Mutating an antibody Fv against ribosomal protein uL18

A lysine on a loop of the target, large ribosomal subunit protein uL18 from Mycoplasma pneumoniae, lay at the centre of the binding site, where both chains of the starting antibody Fv met it.

Target sequence: MKTRTEQRRLRHKRIVKKIRATNHDNRVVLMVIKSLNHISVQAWDFSQNIVLASSSSLALKLKNGNKDNAKLVGQDIADKLVKLKLTNVVFDTGGSKYHGRIAALAEAARERGLNF

Starting Fv sequence: VH: QVQLVESGGGVVRPGRSLRLSCAASGFTPTLYIDNWVRQAPGKGLEWVAYIVQIGGNKYYRDSVKGRFTISRDDSKNTLYLQMNSLRTEDTAVYYCARRSFYIDDGDVILLGMDVWGLGTTVTVSS VL: DIVMTQSPLSLSVTPGEPASISCRSSQSLLSSSGDILLDWYLQKPGHSPQLLIYLASNRFSGVPDRFSGSGSGTEYTLKISRVEAEDVGVYYCMQSLGDPNTFGQGTKLEIK

Co-folded model of the target and the binder:
């Protein structure tokens, strides 16, 4: 019997495999990482296997990673990518459902100029 | 050291097409944005279009939108500008120029256009 | 479009004397991430342009330290502390904050 953490990792592995198979333009991949207390995002170039930019509620010195602070994280990562003209992205939930804090981060990033 | 070499310029009548090429050689930076910049005889520099190395993002000045297409062939390390429906006001020297990015101690450093080709001349006359 | 306005459009300088070129933008060039997206280029006679200054104040590699850039908001300045004969050409400022990217009109520097 697989745990919730193992099930999420398996879903995420399938998501990453699908992205690598379908991301022919090599768009930046926004990978969301949730924890109990914080939310983070990394902007990946999978073709070179490097992180181009990152943001987190911890790095922004926010009290926690709640929905309102997730918006600030979404704004921050978008601002970093927009100056690089890297506005076409693929959004990766990290194997979690698209709602709550993850949706708040994503919607804020779109409002700041990312397309996905 | 990166070098950029343009080709494909020439003399054509209005309404015709040309395709400019810009071959890159030497070290390829981690990230870059490739640009076309033109200069009409006796005039200043005018930005035309860019394409981002990853993600397929492109932008054109309004006066060429719909007529010009910027593209890149990564297998040939070559930038292109397809110019359709050419007009006399498109007459210029066309430069390719690269804006390099690099990572220094975890930070992405945005340069200006640090590499320029020698230019190729396009003349549109009736 | 962000309009870039240079002054003067022409400048004649005695060798060894300073020169100053201004560039004004129709809006702030400060990005939301805190970078000022303004470059300075020199085009020597018969040559393609070359980068001098990026992010308003950073000298590009190989550019002599007699060149300096400054400014913020909508006002930017390129200074040459002691003009040399090799500095002749046309100087352009350029912004990359907005799409389209835009150049100033150019400033022609000549030796007196």
């Amino acid at each position: 019997m697989k745990t919730r953490t193992e099930q999420r990792r398996l879903r995420h592995k399938r998501i990453v495999k699908k992205i690598r198979a379908t991301n022919h333009d090599n768009r930046v991949v926004l990978m969301v990482i949730k924890s109990l207390n914080h939310i983070s995002v990394q902007a990946w170039d999978f073709s070179q296997n490097i992180v181009l930019a990152s943001s987190s509620s911890l790095a922004l010195k926010l009290k926690n990673g709640n929905k309102d602070n997730a918006k600030l994280v979404g704004q921050d990562i978008a601002d970093k990518l927009v100056k690089l003209k890297l506005t076409n992205v693929v959004f990766d939930t990290g194997g979690s459902k698209y709602h709550g804090r993850i949706a708040a981060l994503a919607e804020a990033a779109r409002e700041r100029g990312l397309n996905f | 050291q990166v070098q950029l070499v343009e080709s494909g310029g020439g003399v054509v009548r209005p309404g015709r097409s040309l395709r400019l090429s810009c071959a890159a050689s030497g070290f390829t930076p981690t990230l870059y944005i490739d640009n076309w910049v033109r200069q009409a005889p006796g005039k200043g520099l005018e930005w035309v279009a860019y394409i981002v190395q990853i993600g397929g993002n492109k932008y054109y000045r309004d006066s060429v939108k719909g007529r010009f297409t910027i593209s890149r062939d990564d297998s040939k390390n070559t930038l292109y500008l397809q110019m359709n429906s050419l007009r006399t006001e498109d007459t210029a020297v066309y430069y390719c120029a690269r804006r390099s990015f690099y990572i220094d101690d975890g930070d992405v450093i945005l340069l200006g256009m640090d590499v320029w080709g020698l230019g190729t001349t396009v003349t549109v006359s009736s | 479009d962000i309009v870039m306005t240079q002054s003067p459009l022409s400048l004649s300088v005695t060798p060894g004397e300073p020169a100053s070129i201004s560039c004004r933008s129709s809006q702030s060039l400060l990005s939301s991430s805190g970078d000022i997206l303004l470059d300075w280029y020199l085009q020597k006679p018969g040559h393609s342009p070359q980068l001098l200054i990026y992010l308003a104040s950073n000298r590009f590699s190989g550019v002599p330290d007699r060149f300096s850039g400054s400014g913020s908001g909508t006002e930017y300045t390129l200074k040459i502390s002691r003009v040399e004969a090799e500095d002749v050409g046309v100087y352009y400022c350029m912004q990359s904050l907005g799409d389209p990217n835009t150049f100033g009109q150019g400033t022609k520097l000549e030796i007196k």

Binder residues are marked HC (heavy chain) or LC (light chain), and unmarked residues belong to the target. Numbering is sequential along each chain and follows no antibody scheme. However plausible, all structures and binding effects described here were computed, not measured.

Round 1 combined HC G55N in CDR-H2 with LC S96E and LC D99Q in CDR-L3. HC G55 had formed backbone hydrogen bonds with D25 and N26, while K85, the central lysine, had a hydrogen bond to the backbone of LC S96 and a salt bridge to LC D99. The combination amounted to a large downgrade in predicted binding. The Fv could no longer be placed reliably on the target. Crowding at the glycine or loss of the salt bridge may have been responsible.

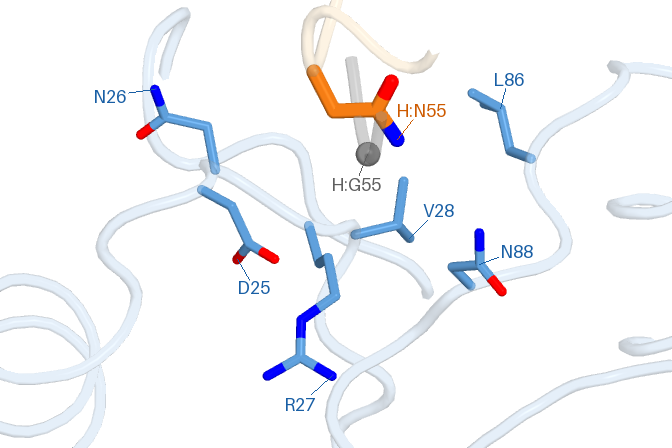
HC G55N is shown near target D25, N26 and N88, with the old residue in gray, the new side chain in orange and target residues in blue. Throughout, dashed lines are the polar contacts of just the one model drawn; a bond that most other predictions lack is treated as absent in the text.

Round 2 made LC N101W in CDR-L3, where the asparagine had only grazed K85. Applied to the starting design, the mutation was predicted to be neutral for binding. The tryptophan rested against K85, and heavy-chain contacts appeared with I50, L52 and L86, but this extra packing brought no evident benefit.

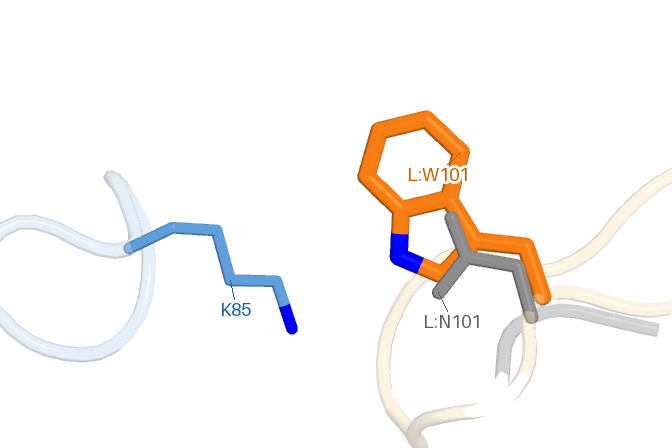
LC N101W is shown beside target K85.

Round 3 joined HC V52D and HC G56Y in CDR-H2 to HC V108Q in CDR-H3. HC V52 had lain against K85, HC G56 had brushed D25, and HC V108 had covered L52 and L84. Compared with the starting design, the variant was predicted to be probably the weaker binder. The aspartate met L86, and the tyrosine met D25, R27 and N88. The glutamine touched K80 and L84 and formed hydrogen bonds with L52 and K83. HC G55 lost its backbone bonds, which may have been costly, as may placing polar groups against leucines.

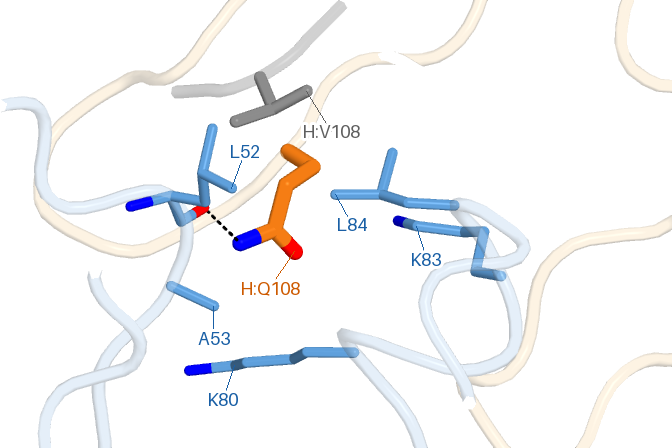
HC V108Q is shown with target L52, K80, K83 and L84.

Round 4 introduced HC F101Y in CDR-H3, where the phenylalanine had rested on L84. Following this mutation, the complex showed improved predicted binding, and the variant became the best design so far. The tyrosine kept the L84 contact, reached L86 and formed a hydrogen bond to the L84 backbone, while HC L110 settled against L84 and K85. The hydroxyl probably helped the ring fit a spot where nonpolar side chains border a polar backbone.

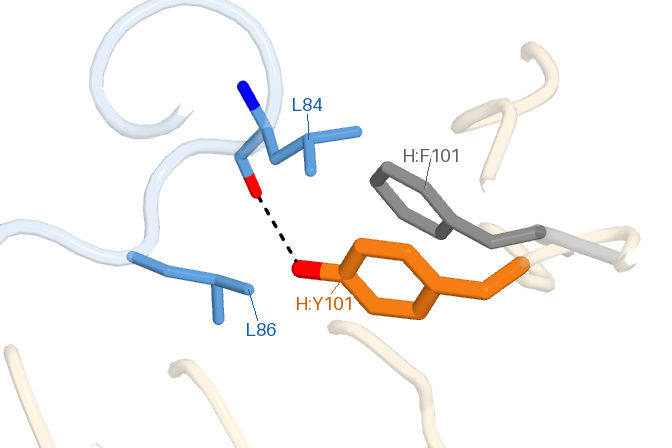
HC F101Y is shown with target L84 and L86.

Round 5 tried HC Y101W, replacing the tyrosine that touched L84 and L86 and bonded to the L84 backbone. The change was a downgrade in computed binding, so tyrosine stayed. The tryptophan kept only the packing against L84, and HC V108 lost contact with L52. The larger ring may have disturbed its neighbours while offering no hydrogen bond in return.

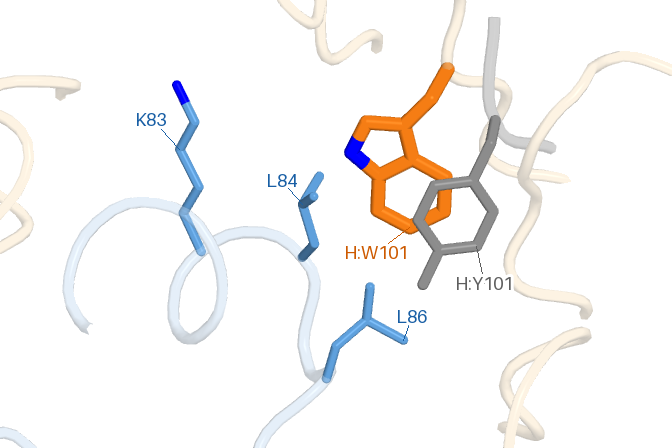
HC Y101W is shown with target L84 and L86.

Round 6 made HC G55T. In the best design so far, the backbone of this glycine bonded to D25 and N88. The mutation was predicted to be highly detrimental to binding, and no dependable arrangement of the complex emerged. Both replacements of HC G55 had now accompanied a severe loss, suggesting that the loop needed the small size of glycine or the backbone angles it permits.

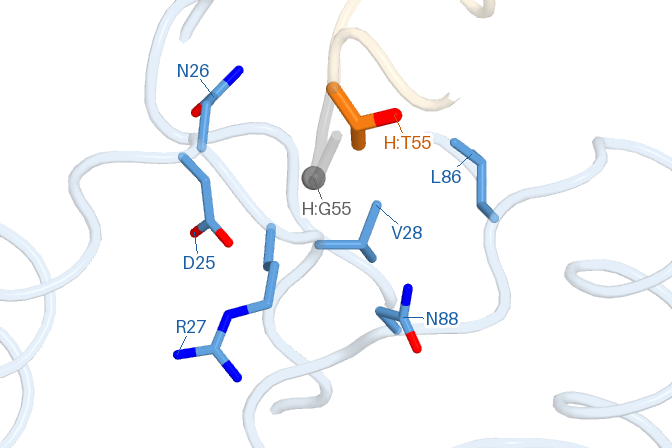
HC G55T is shown near target D25, N26 and N88.

Round 7 tested HC L111R at a CDR-H3 position with no lasting contact with the target. The variant and the best design so far were predicted to bind about equally, and leucine was retained. The arginine found no partner either. Although HC G55 lost its bond to N88 and HC L110 left K85, the charge was tolerated, probably because it lay outside the interface.

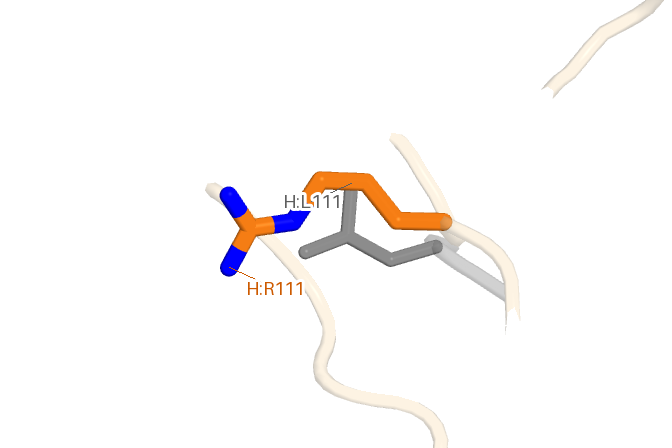
HC L111R is shown with no target residue close enough to be drawn.

Round 8 made HC N57T in CDR-H2, where the asparagine had formed hydrogen bonds with T87 and N88. After the mutation, modelled binding was essentially unchanged, and asparagine was kept. The threonine only skimmed N88. Elsewhere, LC L37 reached K83 and LC S32 lost its bond to D79. The asparagine's hydrogen bonds may have been worth little, as is common where water can replace them.

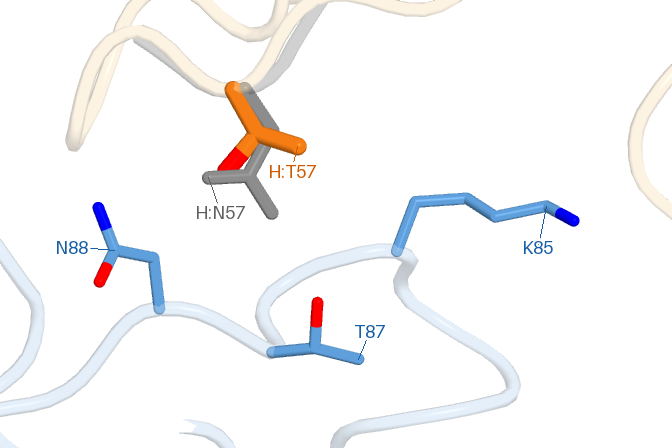
HC N57T is shown with target K85, T87 and N88.

Round 9 combined HC V108I and HC I109F in CDR-H3 with LC S32Y and LC S33E in CDR-L1. HC V108 had covered L52 and L84, and HC I109 had grazed L84. LC S32 had a hydrogen bond to D79, and LC S33 had lain against D79 and K83. The set was a downgrade in predicted binding. The new heavy-chain residues made much the same contacts as the old. The tyrosine touched D79 and R112 without the hydrogen bond, and the glutamate touched K80 and K83 but also sat close to D76 and D79. Repulsion between these acidic groups was a plausible cause, though it was not isolated.

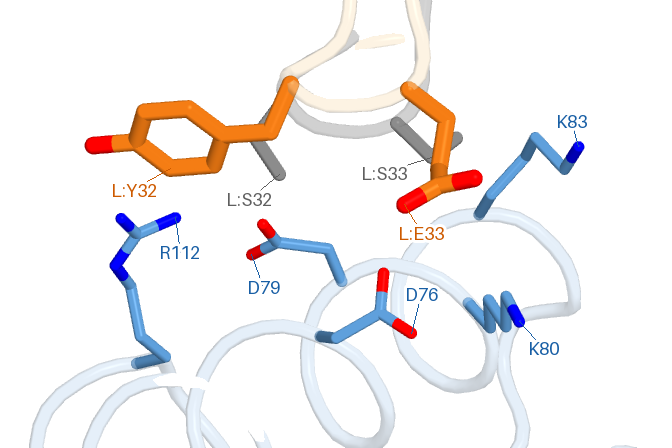
LC S33E and LC S32Y are shown with target D76, D79, K80, K83 and R112.

Round 10 introduced HC Y50W in CDR-H2, where the tyrosine was by then only lightly touching K85. Applied to the best design so far, it was predicted to be detrimental to binding. The tryptophan pressed against K85, and HC V52 gained contacts with K85 and L86, but HC Y101 lost its bond to L84 and HC G55 its bond to N88. The added bulk may have shifted how the heavy chain sat on the target.

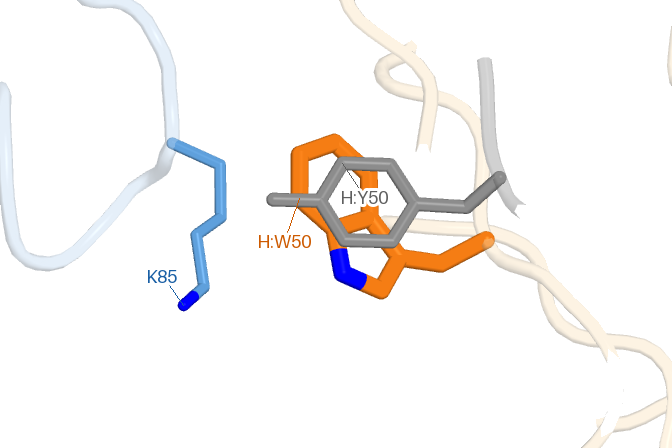
HC Y50W is shown beside target K85.

Round 11 made LC S33T, replacing the serine that lay against D79 and K83. Set against the best design so far, the variant was expected to bind about as well, and it was not adopted. The threonine added contact with K80 and a hydrogen bond to K83, while LC S32 lost its bond to D79. These gains and losses may have cancelled.

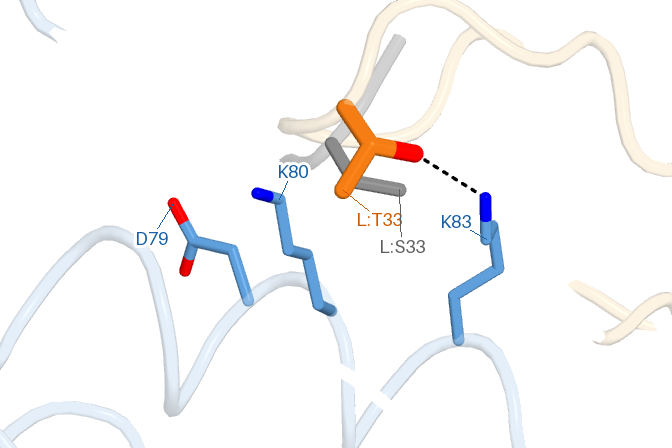
LC S33T is shown with target D79, K80 and K83.

Round 12 tested HC Y101P, removing the ring that touched L84 and L86 along with its bond to the L84 backbone. Following the mutation, predicted binding remained about the same, and tyrosine was retained. The proline made no stable contact, and HC G55 lost its bonds to D25 and N88, but HC L31 gained contact with L84 and L86. That repacking may have compensated, although the contacts did not fully explain the result. The tyrosine's hydrogen bond was apparently not indispensable.

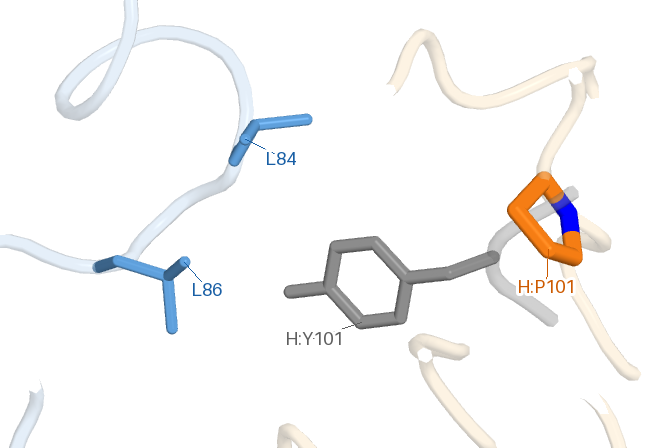
HC Y101P is shown with target L84 and L86.

Round 13 brought together HC I33Y in CDR-H1 and LC S32N and LC D35W in CDR-L1. HC I33 had rested on K85, LC S32 had bonded to D79, and LC D35 had formed a salt bridge with K83. Together they represented a large downgrade in computed binding, leaving no trustworthy model of the contacts. Loss of the salt bridge and crowding around K85 were both possible causes.

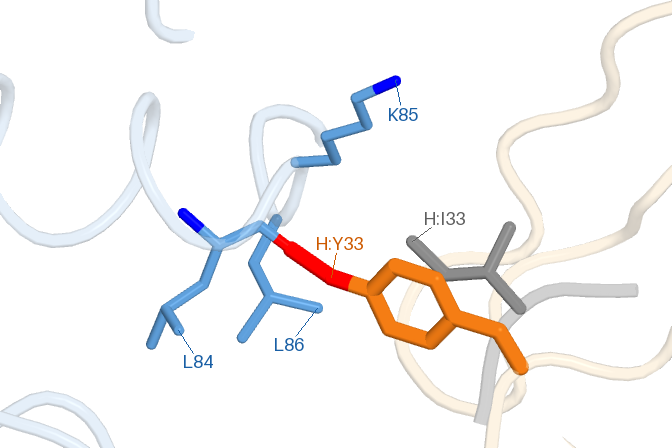
HC I33Y is shown near target L84, K85 and L86.

Round 14 combined HC V108L with LC L97Y, LC P100S and LC N101W in CDR-L3. HC V108 had covered L52 and L84, LC L97 had brushed K85, and the other two had no steady partner. The combination was predicted to be slightly beneficial, and all four mutations were carried forward. The leucine still covered L52 and L84, and the serine stayed clear of the target. The backbone of LC Y97 bonded to K85, and LC W101 lay against the same lysine. Closer enclosure of K85 may have helped, but no single mutation could be credited, and LC N101W alone had been neutral in the starting design.

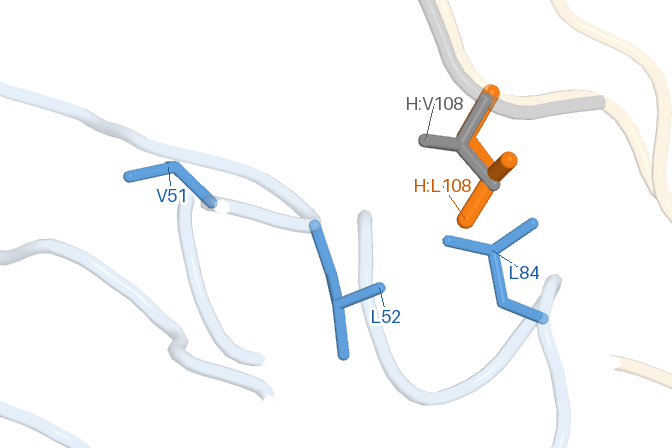
HC V108L is shown with target V51, L52 and L84.

Round 15 joined HC I103W and HC I109Y in CDR-H3 to LC S33T. HC I103 had made no lasting contact, HC I109 had grazed L84, and LC S33 had touched D79 and K83. Compared with the best design so far, the variant was predicted to bind more tightly, and it took that design's place. The tryptophan reached L52, the tyrosine still only skimmed L84, and the threonine added K80. Broader nonpolar coverage of L52 was one possible contribution, but the mutations may have acted jointly.

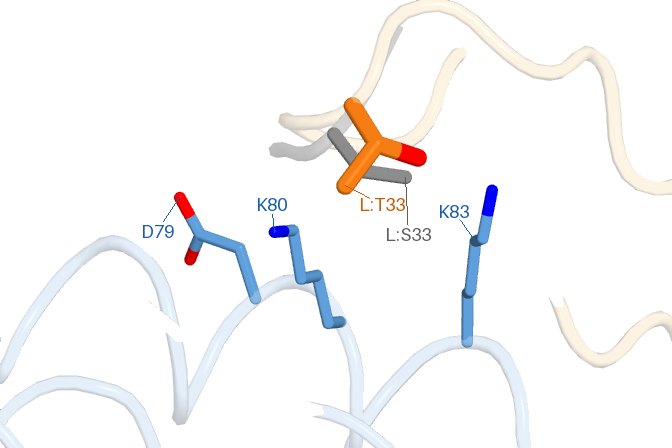
LC S33T is shown beside target D79, K80 and K83.

Round 16 made HC W103M, replacing the tryptophan that rested on L52. After this mutation, the complex showed essentially unchanged predicted binding, and tryptophan was kept. The methionine only brushed V51, while HC Y101 regained contact with L86 and HC T30 lost its packing against Q48. The gain in round 15 therefore probably did not depend on a tryptophan against L52.

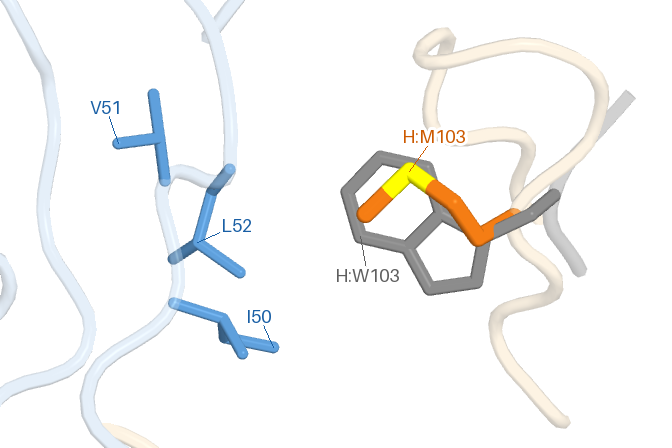
HC W103M is shown with target I50, V51 and L52.

The best design overall came from round 15. It carried HC F101Y, HC I103W, HC V108L and HC I109Y, together with LC S33T, LC L97Y, LC P100S and LC N101W. Its predicted binding was far better than that of the starting Fv, and its interface was modelled with moderate confidence.

Final Fv sequence: VH: QVQLVESGGGVVRPGRSLRLSCAASGFTPTLYIDNWVRQAPGKGLEWVAYIVQIGGNKYYRDSVKGRFTISRDDSKNTLYLQMNSLRTEDTAVYYCARRSYYWDDGDLYLLGMDVWGLGTTVTVSS VL: DIVMTQSPLSLSVTPGEPASISCRSSQSLLSSTGDILLDWYLQKPGHSPQLLIYLASNRFSGVPDRFSGSGSGTEYTLKISRVEAEDVGVYYCMQSYGDSWTFGQGTKLEIK

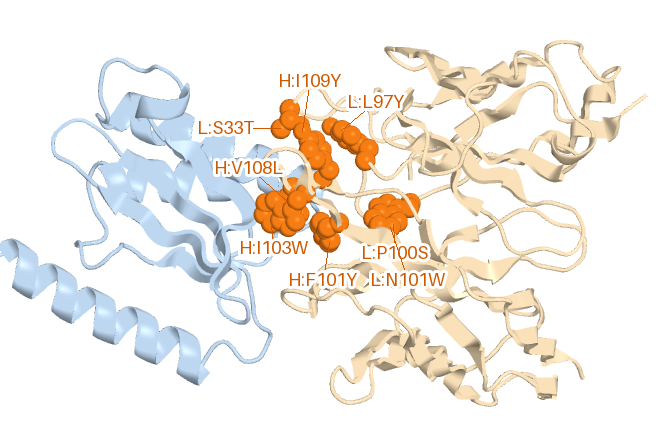
The whole final complex is shown with the target in pale blue, the binder in pale orange and the side chains that differ from the start as orange spheres.

Taken together, the predictions favored a binder that surrounded K85 and covered the neighbouring leucines. K85 was held by the nonpolar side chains of HC I33 and LC W101 and by the backbones of LC S96 and LC Y97. L52 and L84 were covered by leucines at HC 31, HC 108 and HC 110, with either tryptophan or methionine acceptable at HC 103. At HC 101, tyrosine was favored over phenylalanine and tryptophan, although proline did about as well. At the edges, the favored designs kept glycine at HC 55 against the D25–N26 backbone, aspartate at LC 35 opposite K83, and small uncharged polar residues at LC 32 and LC 33 beside D79. HC 57 and HC 111 tolerated the substitutions tried.

The predictions argued most directly against replacing HC G55 and against tryptophan at HC 50 or HC 101. Less certainly, because the evidence came from combined mutations, they disfavored an acidic side chain near D76 and D79, polar replacements for the valines at HC 52 and HC 108, a bulky ring at HC 33, and removal of the aspartates facing K83 and K85.